# Shaping a minibinder for ribonuclease VapC

The target is ribonuclease VapC from an Omnitrophica bacterium.

Target sequence: MIVLDTHVLIWLALIPGNLSKTASARISEESLAISAIAFLEIGHLLRKGRLKISATLTEFVNSLIETYEIEVIPLTPEIVEISIALLPEVNADPADRIIAASAIYLNAPLVTKDKNLRKAKIVSTVW

Starting binder: MIQLVIFVNTRDKEVQEKLNKLAEEAKKNGVSEDDVKKQAQKVLEEIEKKKGKKYKLIFAYIF

Here is the predicted structure of the unmutated complex.
């Protein structure tokens, strides 16, 4: 199992050429998971006009989950506790910390291009 | 930068590559967005006949 960050999910769906060769290979070999907080992040991209789609947010997200057989990770008290414990070492916004905490909770690598997360030794990353 | 991209609800690389190629060639040749969408739907309908499957198509723009 591997956990995707929000941008990796968007790239997988829309611009697979933005994925590294390593990330692309692991995504094709592993079961995929996504934090439910990623759906909020996609919603913000749509609201800000950074992404436009010919579908509703619900339709797009459900299509991604079905197509890639993605396991959706809920926001749980355990994941929240881990995300808080990452401070101050990982001083990212709350959504990024929750995504990293979800990967830690599952003992699974996080597919991310984020340089700060890739440098942090508290979460295993793939890029 | 504004780029029209196409999502199709399949992991079939042949289907995805065919639609991506259509979008890239249309951009290169200056085909209007409306015509690209019409062409993509036509190509998808042909693929559906050959594969015996129905697909969902979502157009996206990334800024």
């Amino acid at each position: 199992m591997i956990v995707l960050d929000t941008h990796v999910l968007i790239w997988l769906a829309l611009i697979p050429g933005n994925l590294s060769k390593t990330a692309s290979a692991r995504i094709s070999e592993e079961s995929l998971a996504i934090s439910a907080i990623a759906f909020l992040e996609i919603g913000h991209l749509l609201r800000k006009g950074r992404l436009k789609i010919s579908a509703t947010l619900t339709e797009f997200v459900n299509s991604l989950i079905e197509t890639y057989e993605i396991e959706v990770i809920p926001l749980t008290p355990e994941i929240v506790e881990i995300s808080i414990a990452l401070l101050p070492e990982v001083n990212a916004d709350p959504a990024d910390r929750i995504i990293a905490a979800s990967a830690i909770y599952l003992n699974a690598p996080l597919v991310t291009k984020d340089k700060n997360l890739r440098k942090a030794k508290i979460v295993s990353t793939v890029w | 930068m504004i780029q029209l991209v196409i999502f199709v609800n399949t992991r079939d690389k042949e289907v995805q590559e065919k639609l991506n190629k259509l979008a890239e060639e249309a951009k290169k040749n200056g085909v209007s967005e409306d015509d690209v969408k019409k062409q993509a739907q036509k190509v998808l309908e042909e693929i559906e006949k050959k594969k015996g499957k129905k697909y969902k198509l979502i157009f996206a723009y990334i800024f």

All structures and binding changes here are computer predictions, not laboratory measurements.

## 1. What if binder Ala60 becomes Pro and Phe63 becomes Leu?

Ala60 sits in the binder's second strand against target Leu14, while Phe63, just beyond, pairs backbones with target Arg50 and touches Arg50 and Lys52. The variant ranks far lower, so the starting binder remains the working design. No reliable pose emerges. Proline may disrupt the strand, though either mutation could be responsible.

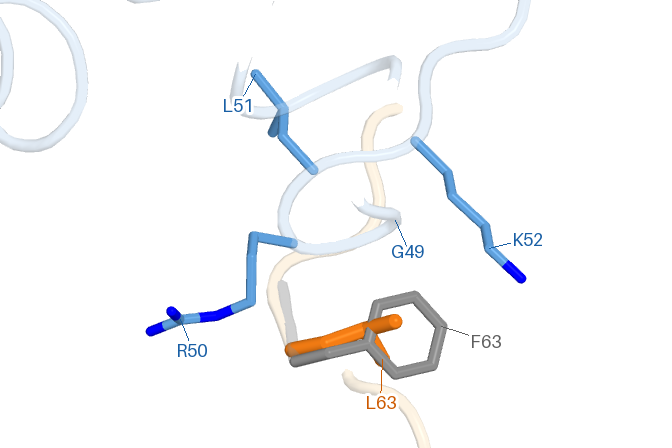
Phe63 to Leu near target Arg50 and Lys52, with the old side chain gray, the new one orange and target residues blue. Each close-up shows one of several predicted models, with close polar atoms joined by dashes; only those that persist from model to model count as bonds in the text.

## 2. How does binder Ala60 to Val fare?

Alanine offers target Leu14 only a methyl group. The mutation is predicted to be beneficial and enters the working design. Val60 reaches target Ile53 as well, and binder Ile62 gains target Leu51, although a couple of contacts elsewhere lapse. Valine favors strands and probably fills this hydrophobic space better.

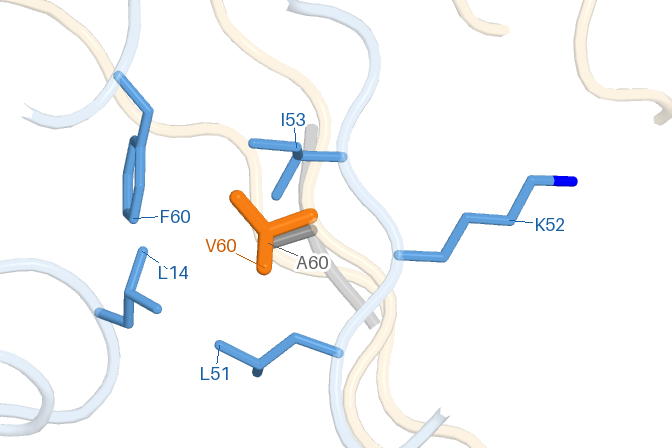
Ala60 to Val beside target Leu14 and Ile53.

## 3. What happens with binder Arg11 to Asn?

This loop arginine rests on target Tyr68. The variant is expected to be a weaker binder and is set aside. Asn11 only grazes target Thr67 and Tyr68, suggesting that a longer side chain suits this spot.

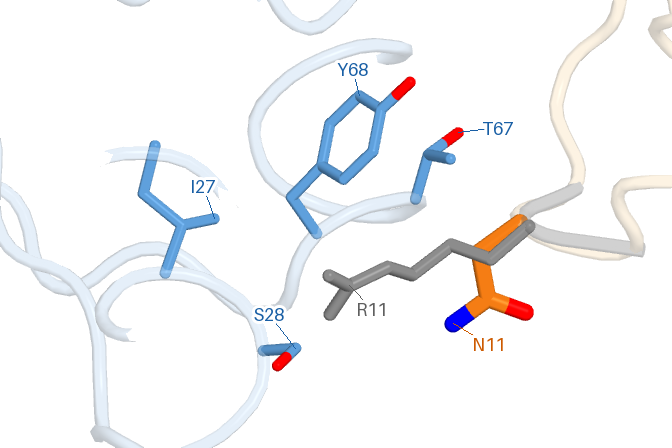
Arg11 to Asn near target Thr67 and Tyr68.

## 4. What does binder Phe7 to Tyr do?

Phe7, in the first strand, lies against target Ala13, Ser63 and Leu64. The variant ranks higher and becomes the working design. Tyr7 keeps those contacts, adds target Leu14, and hydrogen-bonds to target Thr67 and to Ser63, including its backbone. The hydroxyl apparently finds polar partners while the ring preserves the packing.

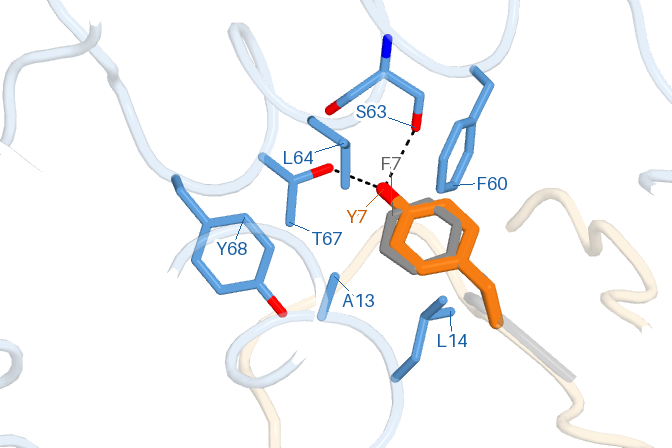
Phe7 to Tyr among target Ala13, Leu14, Ser63, Leu64 and Thr67.

## 5. What about binder Asn9 to His with Val60 to Trp?

Loop residue Asn9 brushes target Ser63 and Thr67, and Val60 nestles against target Leu14 and Ile53. The pair is predicted to be strongly deleterious and is dropped. The complex has no dependable pose. Tryptophan may be too bulky here, but His9 cannot be ruled out.

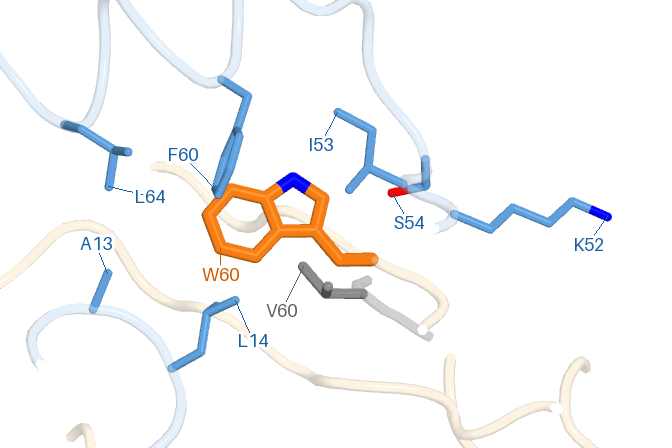
Val60 to Trp near target Leu14 and Ile53, with the variant superimposed on the earlier design's pose.

## 6. What follows from binder Ile58 to Gly?

Ile58, in the second strand, contacts target Ala55 and Phe60. By the score, the variant is far inferior, and isoleucine stays. Gly58 merely skims target Ser54, and binder Phe59 stops packing there. Removing the side chain probably both empties a hydrophobic site and loosens the strand.

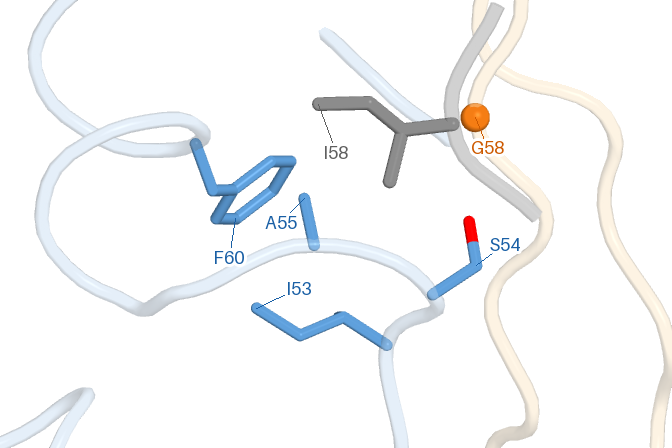
Ile58 to Gly near target Ser54, Ala55 and Phe60.

## 7. How do binder Arg11 to Lys and Lys27 to Met fare together?

Arg11 leans on target Tyr68, whereas Lys27, in the first helix, has no lasting target contact. The variant is superior by the score, and both mutations join the working design. Lys11 retains Tyr68 and forms a salt bridge with target Glu69. Met27 stays off the interface, and binder Tyr61 loses its packing on target Lys52. The charge pairing may help, but neither mutation is tested alone.

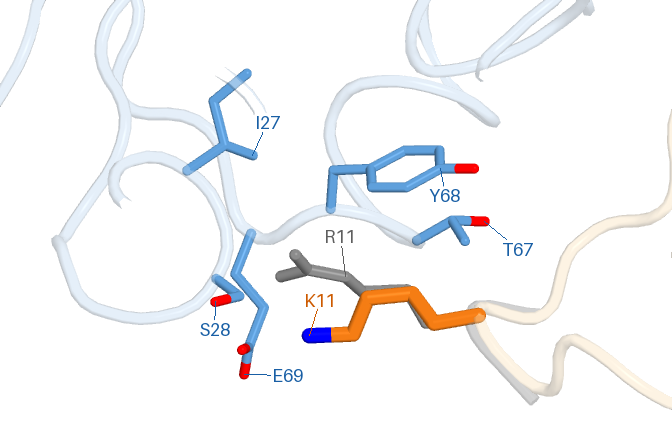
Arg11 to Lys beside target Tyr68 and Glu69.

## 8. What if binder Phe59 becomes Lys?

Phe59, in the second strand, packs against target Ser54 and hydrogen-bonds to it through the backbone. The variant is expected to be a much weaker binder and is not kept. Lys59 makes the same contacts, so they leave the drop unexplained.

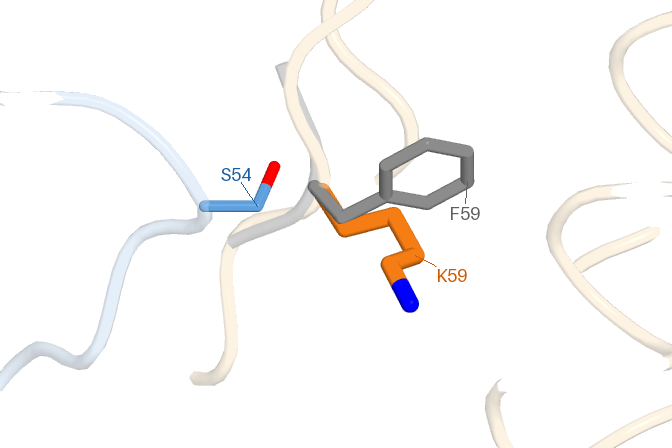
Phe59 to Lys beside target Ser54.

## 9. What comes of binder Phe59 to Trp with Tyr61 to Leu?

These strand residues pair backbones with target Ser54 and Lys52, respectively, and Phe59 also packs on Ser54. The variant ranks far lower, leaving the working design unchanged. Both pairings survive, and Leu61 even adds packing on Lys52. The contacts reveal neither the cause nor which mutation matters.

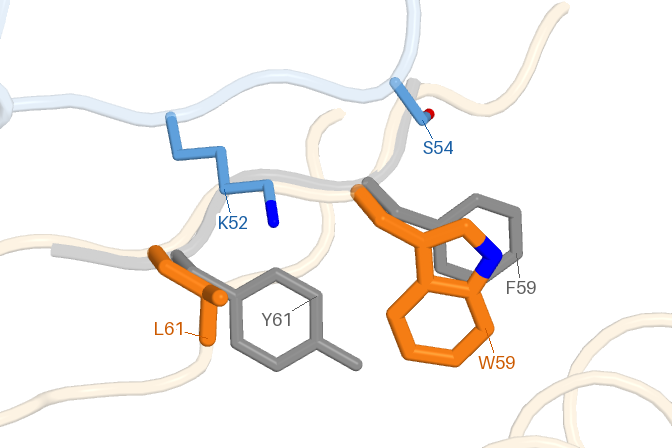
Phe59 to Trp and Tyr61 to Leu beside target Ser54 and Lys52.

## 10. How does binder Ile58 to Val compare?

Isoleucine here covers target Ala55 and Phe60. The mutation is predicted to be neutral, so Ile58 is retained. Val58 touches both residues, and binder Tyr7 also reaches target Phe60. A slightly smaller branched hydrophobe seems to do the same job.

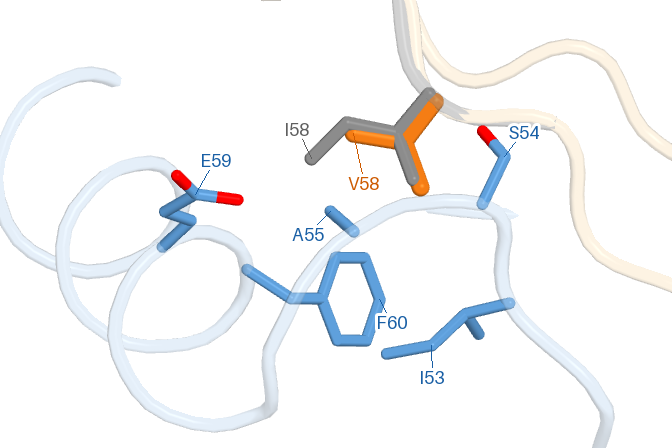
Ile58 to Val beside target Ala55 and Phe60.

## 11. What about binder Tyr61 to Arg with Phe63 to Tyr?

Tyr61 pairs backbones with target Lys52, while Phe63 hydrogen-bonds to and packs against target Arg50. The variant is inferior by the score and is discarded. Both backbone pairings persist, and Tyr63 gains Lys52 but loses a hydrogen bond to Arg50. Arginine may be unwelcome beside these positive residues, though its effect is not isolated.

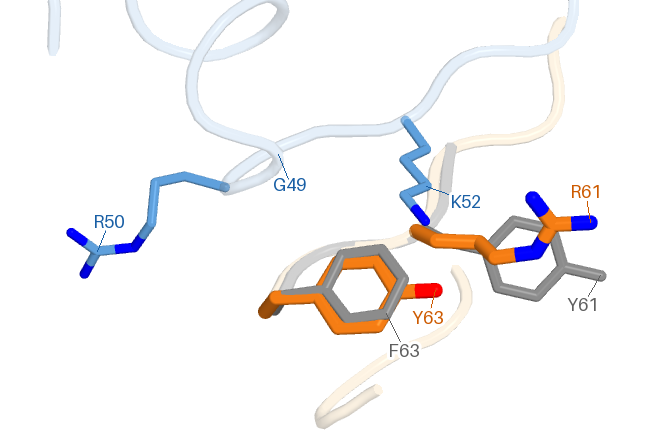
Tyr61 to Arg and Phe63 to Tyr near target Arg50 and Lys52.

## 12. What happens with binder Gln3 to Thr and Ile58 to Arg?

Gln3, in the first strand, lightly touches target Ile15, and Ile58 sits on target Ala55 and Phe60. Predicted to be strongly deleterious, the pair goes no further. Thr3 has no stable contact. Arg58 keeps Ala55, hydrogen-bonds to the target Ser54 backbone and forms a salt bridge with target Glu59, but gives up Phe60. The polar gains may not repay the lost hydrophobic packing, although Thr3 could contribute.

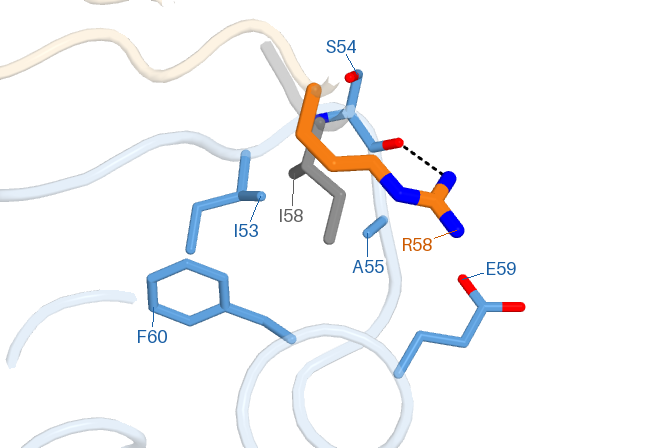
Ile58 to Arg near target Ser54, Ala55, Glu59 and Phe60.

## 13. What does binder Ile58 to Trp do?

Ile58 again starts against target Ala55 and Phe60. This variant ranks much lower and is passed over. Trp58 trades Phe60 for target Ser63, while binder Tyr7 loses its packing on that serine and its hydrogen bond to the serine's backbone. The large ring probably intrudes on Tyr7's site.

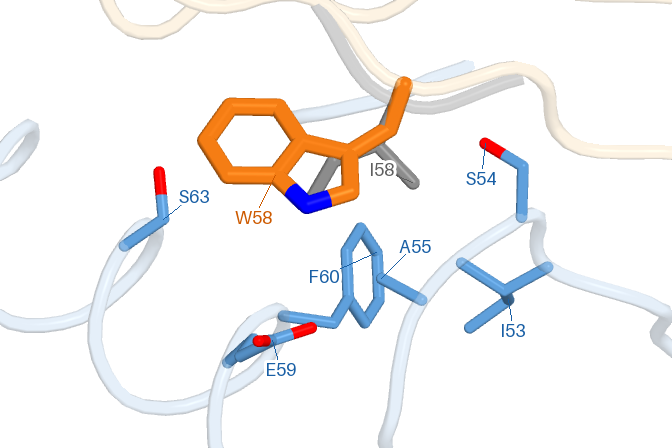
Ile58 to Trp near target Ala55, Phe60 and Ser63.

## 14. What if binder Tyr7 becomes Ile and Phe63 becomes Tyr?

Tyr7 contacts target Ala13, Leu14, Ser63 and Leu64 and hydrogen-bonds to Ser63 and Thr67, while Phe63 holds target Arg50. A much weaker binder is expected, so the working design stands. Tyr63 still pairs with Arg50, but Ile7 touches only target Leu14 and Phe60. Losing Tyr7's ring and hydroxyl is the likelier cause, though both positions change.

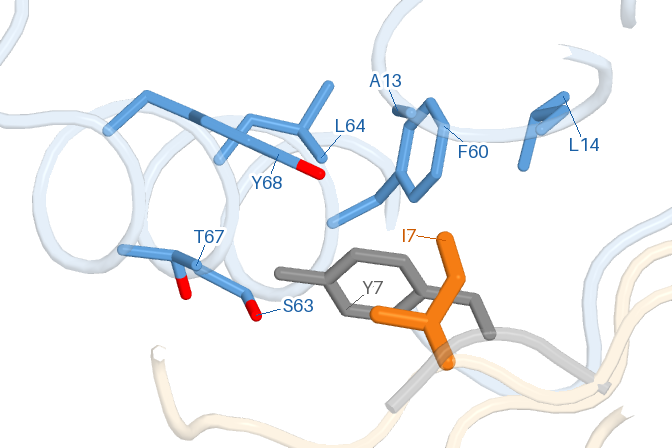
Tyr7 to Ile near target Leu14, Phe60, Ser63 and Thr67.

## 15. How do binder Lys11 to Arg and Phe63 to Tyr fare together?

Lys11 engages target Tyr68 and Glu69, and Phe63 lies along target Arg50. The variant ranks about level and is not adopted. Arg11 keeps Tyr68 without the salt bridge, and Tyr63 keeps its backbone pairing and packing with Arg50. Unless the effects cancel, the salt bridge is dispensable and Tyr63 is tolerated, pointing to Arg61 and Ile7 in variants 11 and 14.

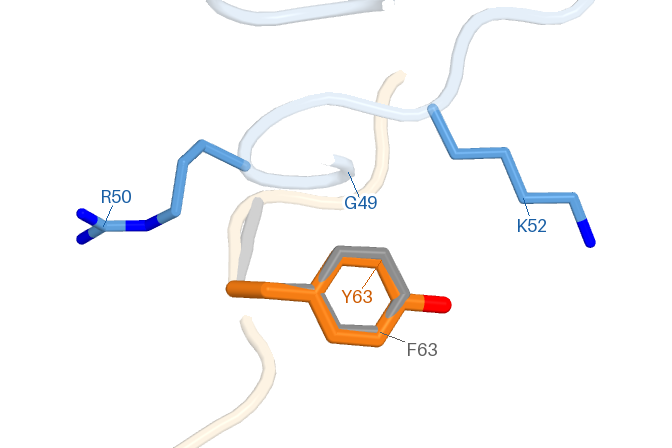
Phe63 to Tyr near target Arg50 and Lys52.

## 16. What comes of binder Thr10 to Tyr with Lys11 to Asn?

Loop residue Thr10 grazes target Thr67 and Tyr68, while Lys11 packs on Tyr68 and pairs with target Glu69. The variant is markedly inferior by the score and is rejected. Tyr10 only brushes Thr67, and Asn11 retains Tyr68 but loses Glu69. Shortening position 11 may hurt, as in variant 3, but Tyr10 could share responsibility.

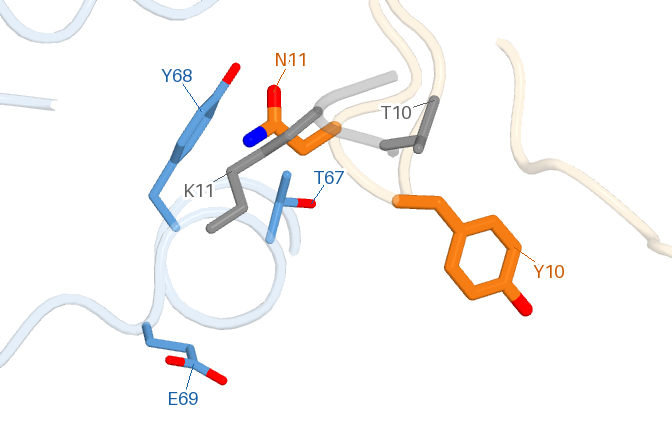
Thr10 to Tyr and Lys11 to Asn near target Thr67, Tyr68 and Glu69.

## What does this target want from a binder?

The best design is variant 7, which ranks far higher than the start and has a confidently predicted interface. It carries Phe7 to Tyr, Arg11 to Lys, Lys27 to Met and Ala60 to Val.

Final binder: MIQLVIYVNTKDKEVQEKLNKLAEEAMKNGVSEDDVKKQAQKVLEEIEKKKGKKYKLIFVYIF

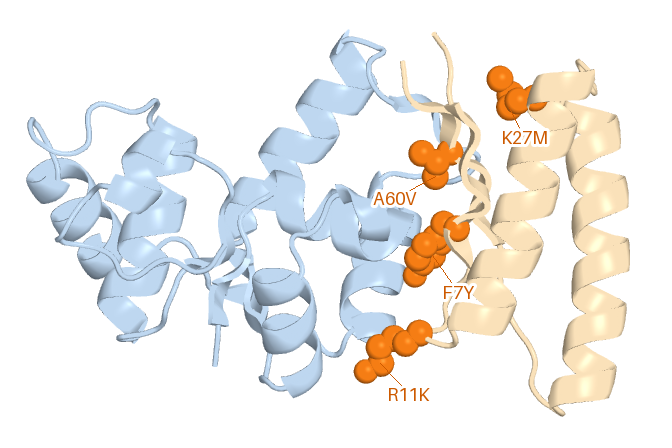
The final complex, with the target pale blue, the binder pale orange and side chains that differ from the start as orange spheres.

The predictions favor a binder strand whose Phe59, Tyr61 and Phe63 pair backbones with target Ser54, Lys52 and Arg50. The intervening side chains are best hydrophobic and moderately sized: Ile or Val at 58 for target Ala55 and Phe60, and Val at 60 for target Leu14 and Ile53. Binder Ile62 against target Ile15 and Leu51, Val5 against target Leu14, and a salt bridge from Glu33 to target Lys52 also contribute contacts, but are never varied.

Binder position 7 favors tyrosine, whose ring packs while its hydroxyl can reach target Ser63 and Thr67. Position 11 favors a long, positive side chain over target Tyr68.

The predictions argue against Gly or Trp at binder position 58, Lys at 59 and Asn at 11. Ile7, Arg58, Pro60, Trp60, Arg61 and Trp59 with Leu61 are also suspect, though seen only in paired mutations. Extra contacts alone do not ensure stronger predicted binding.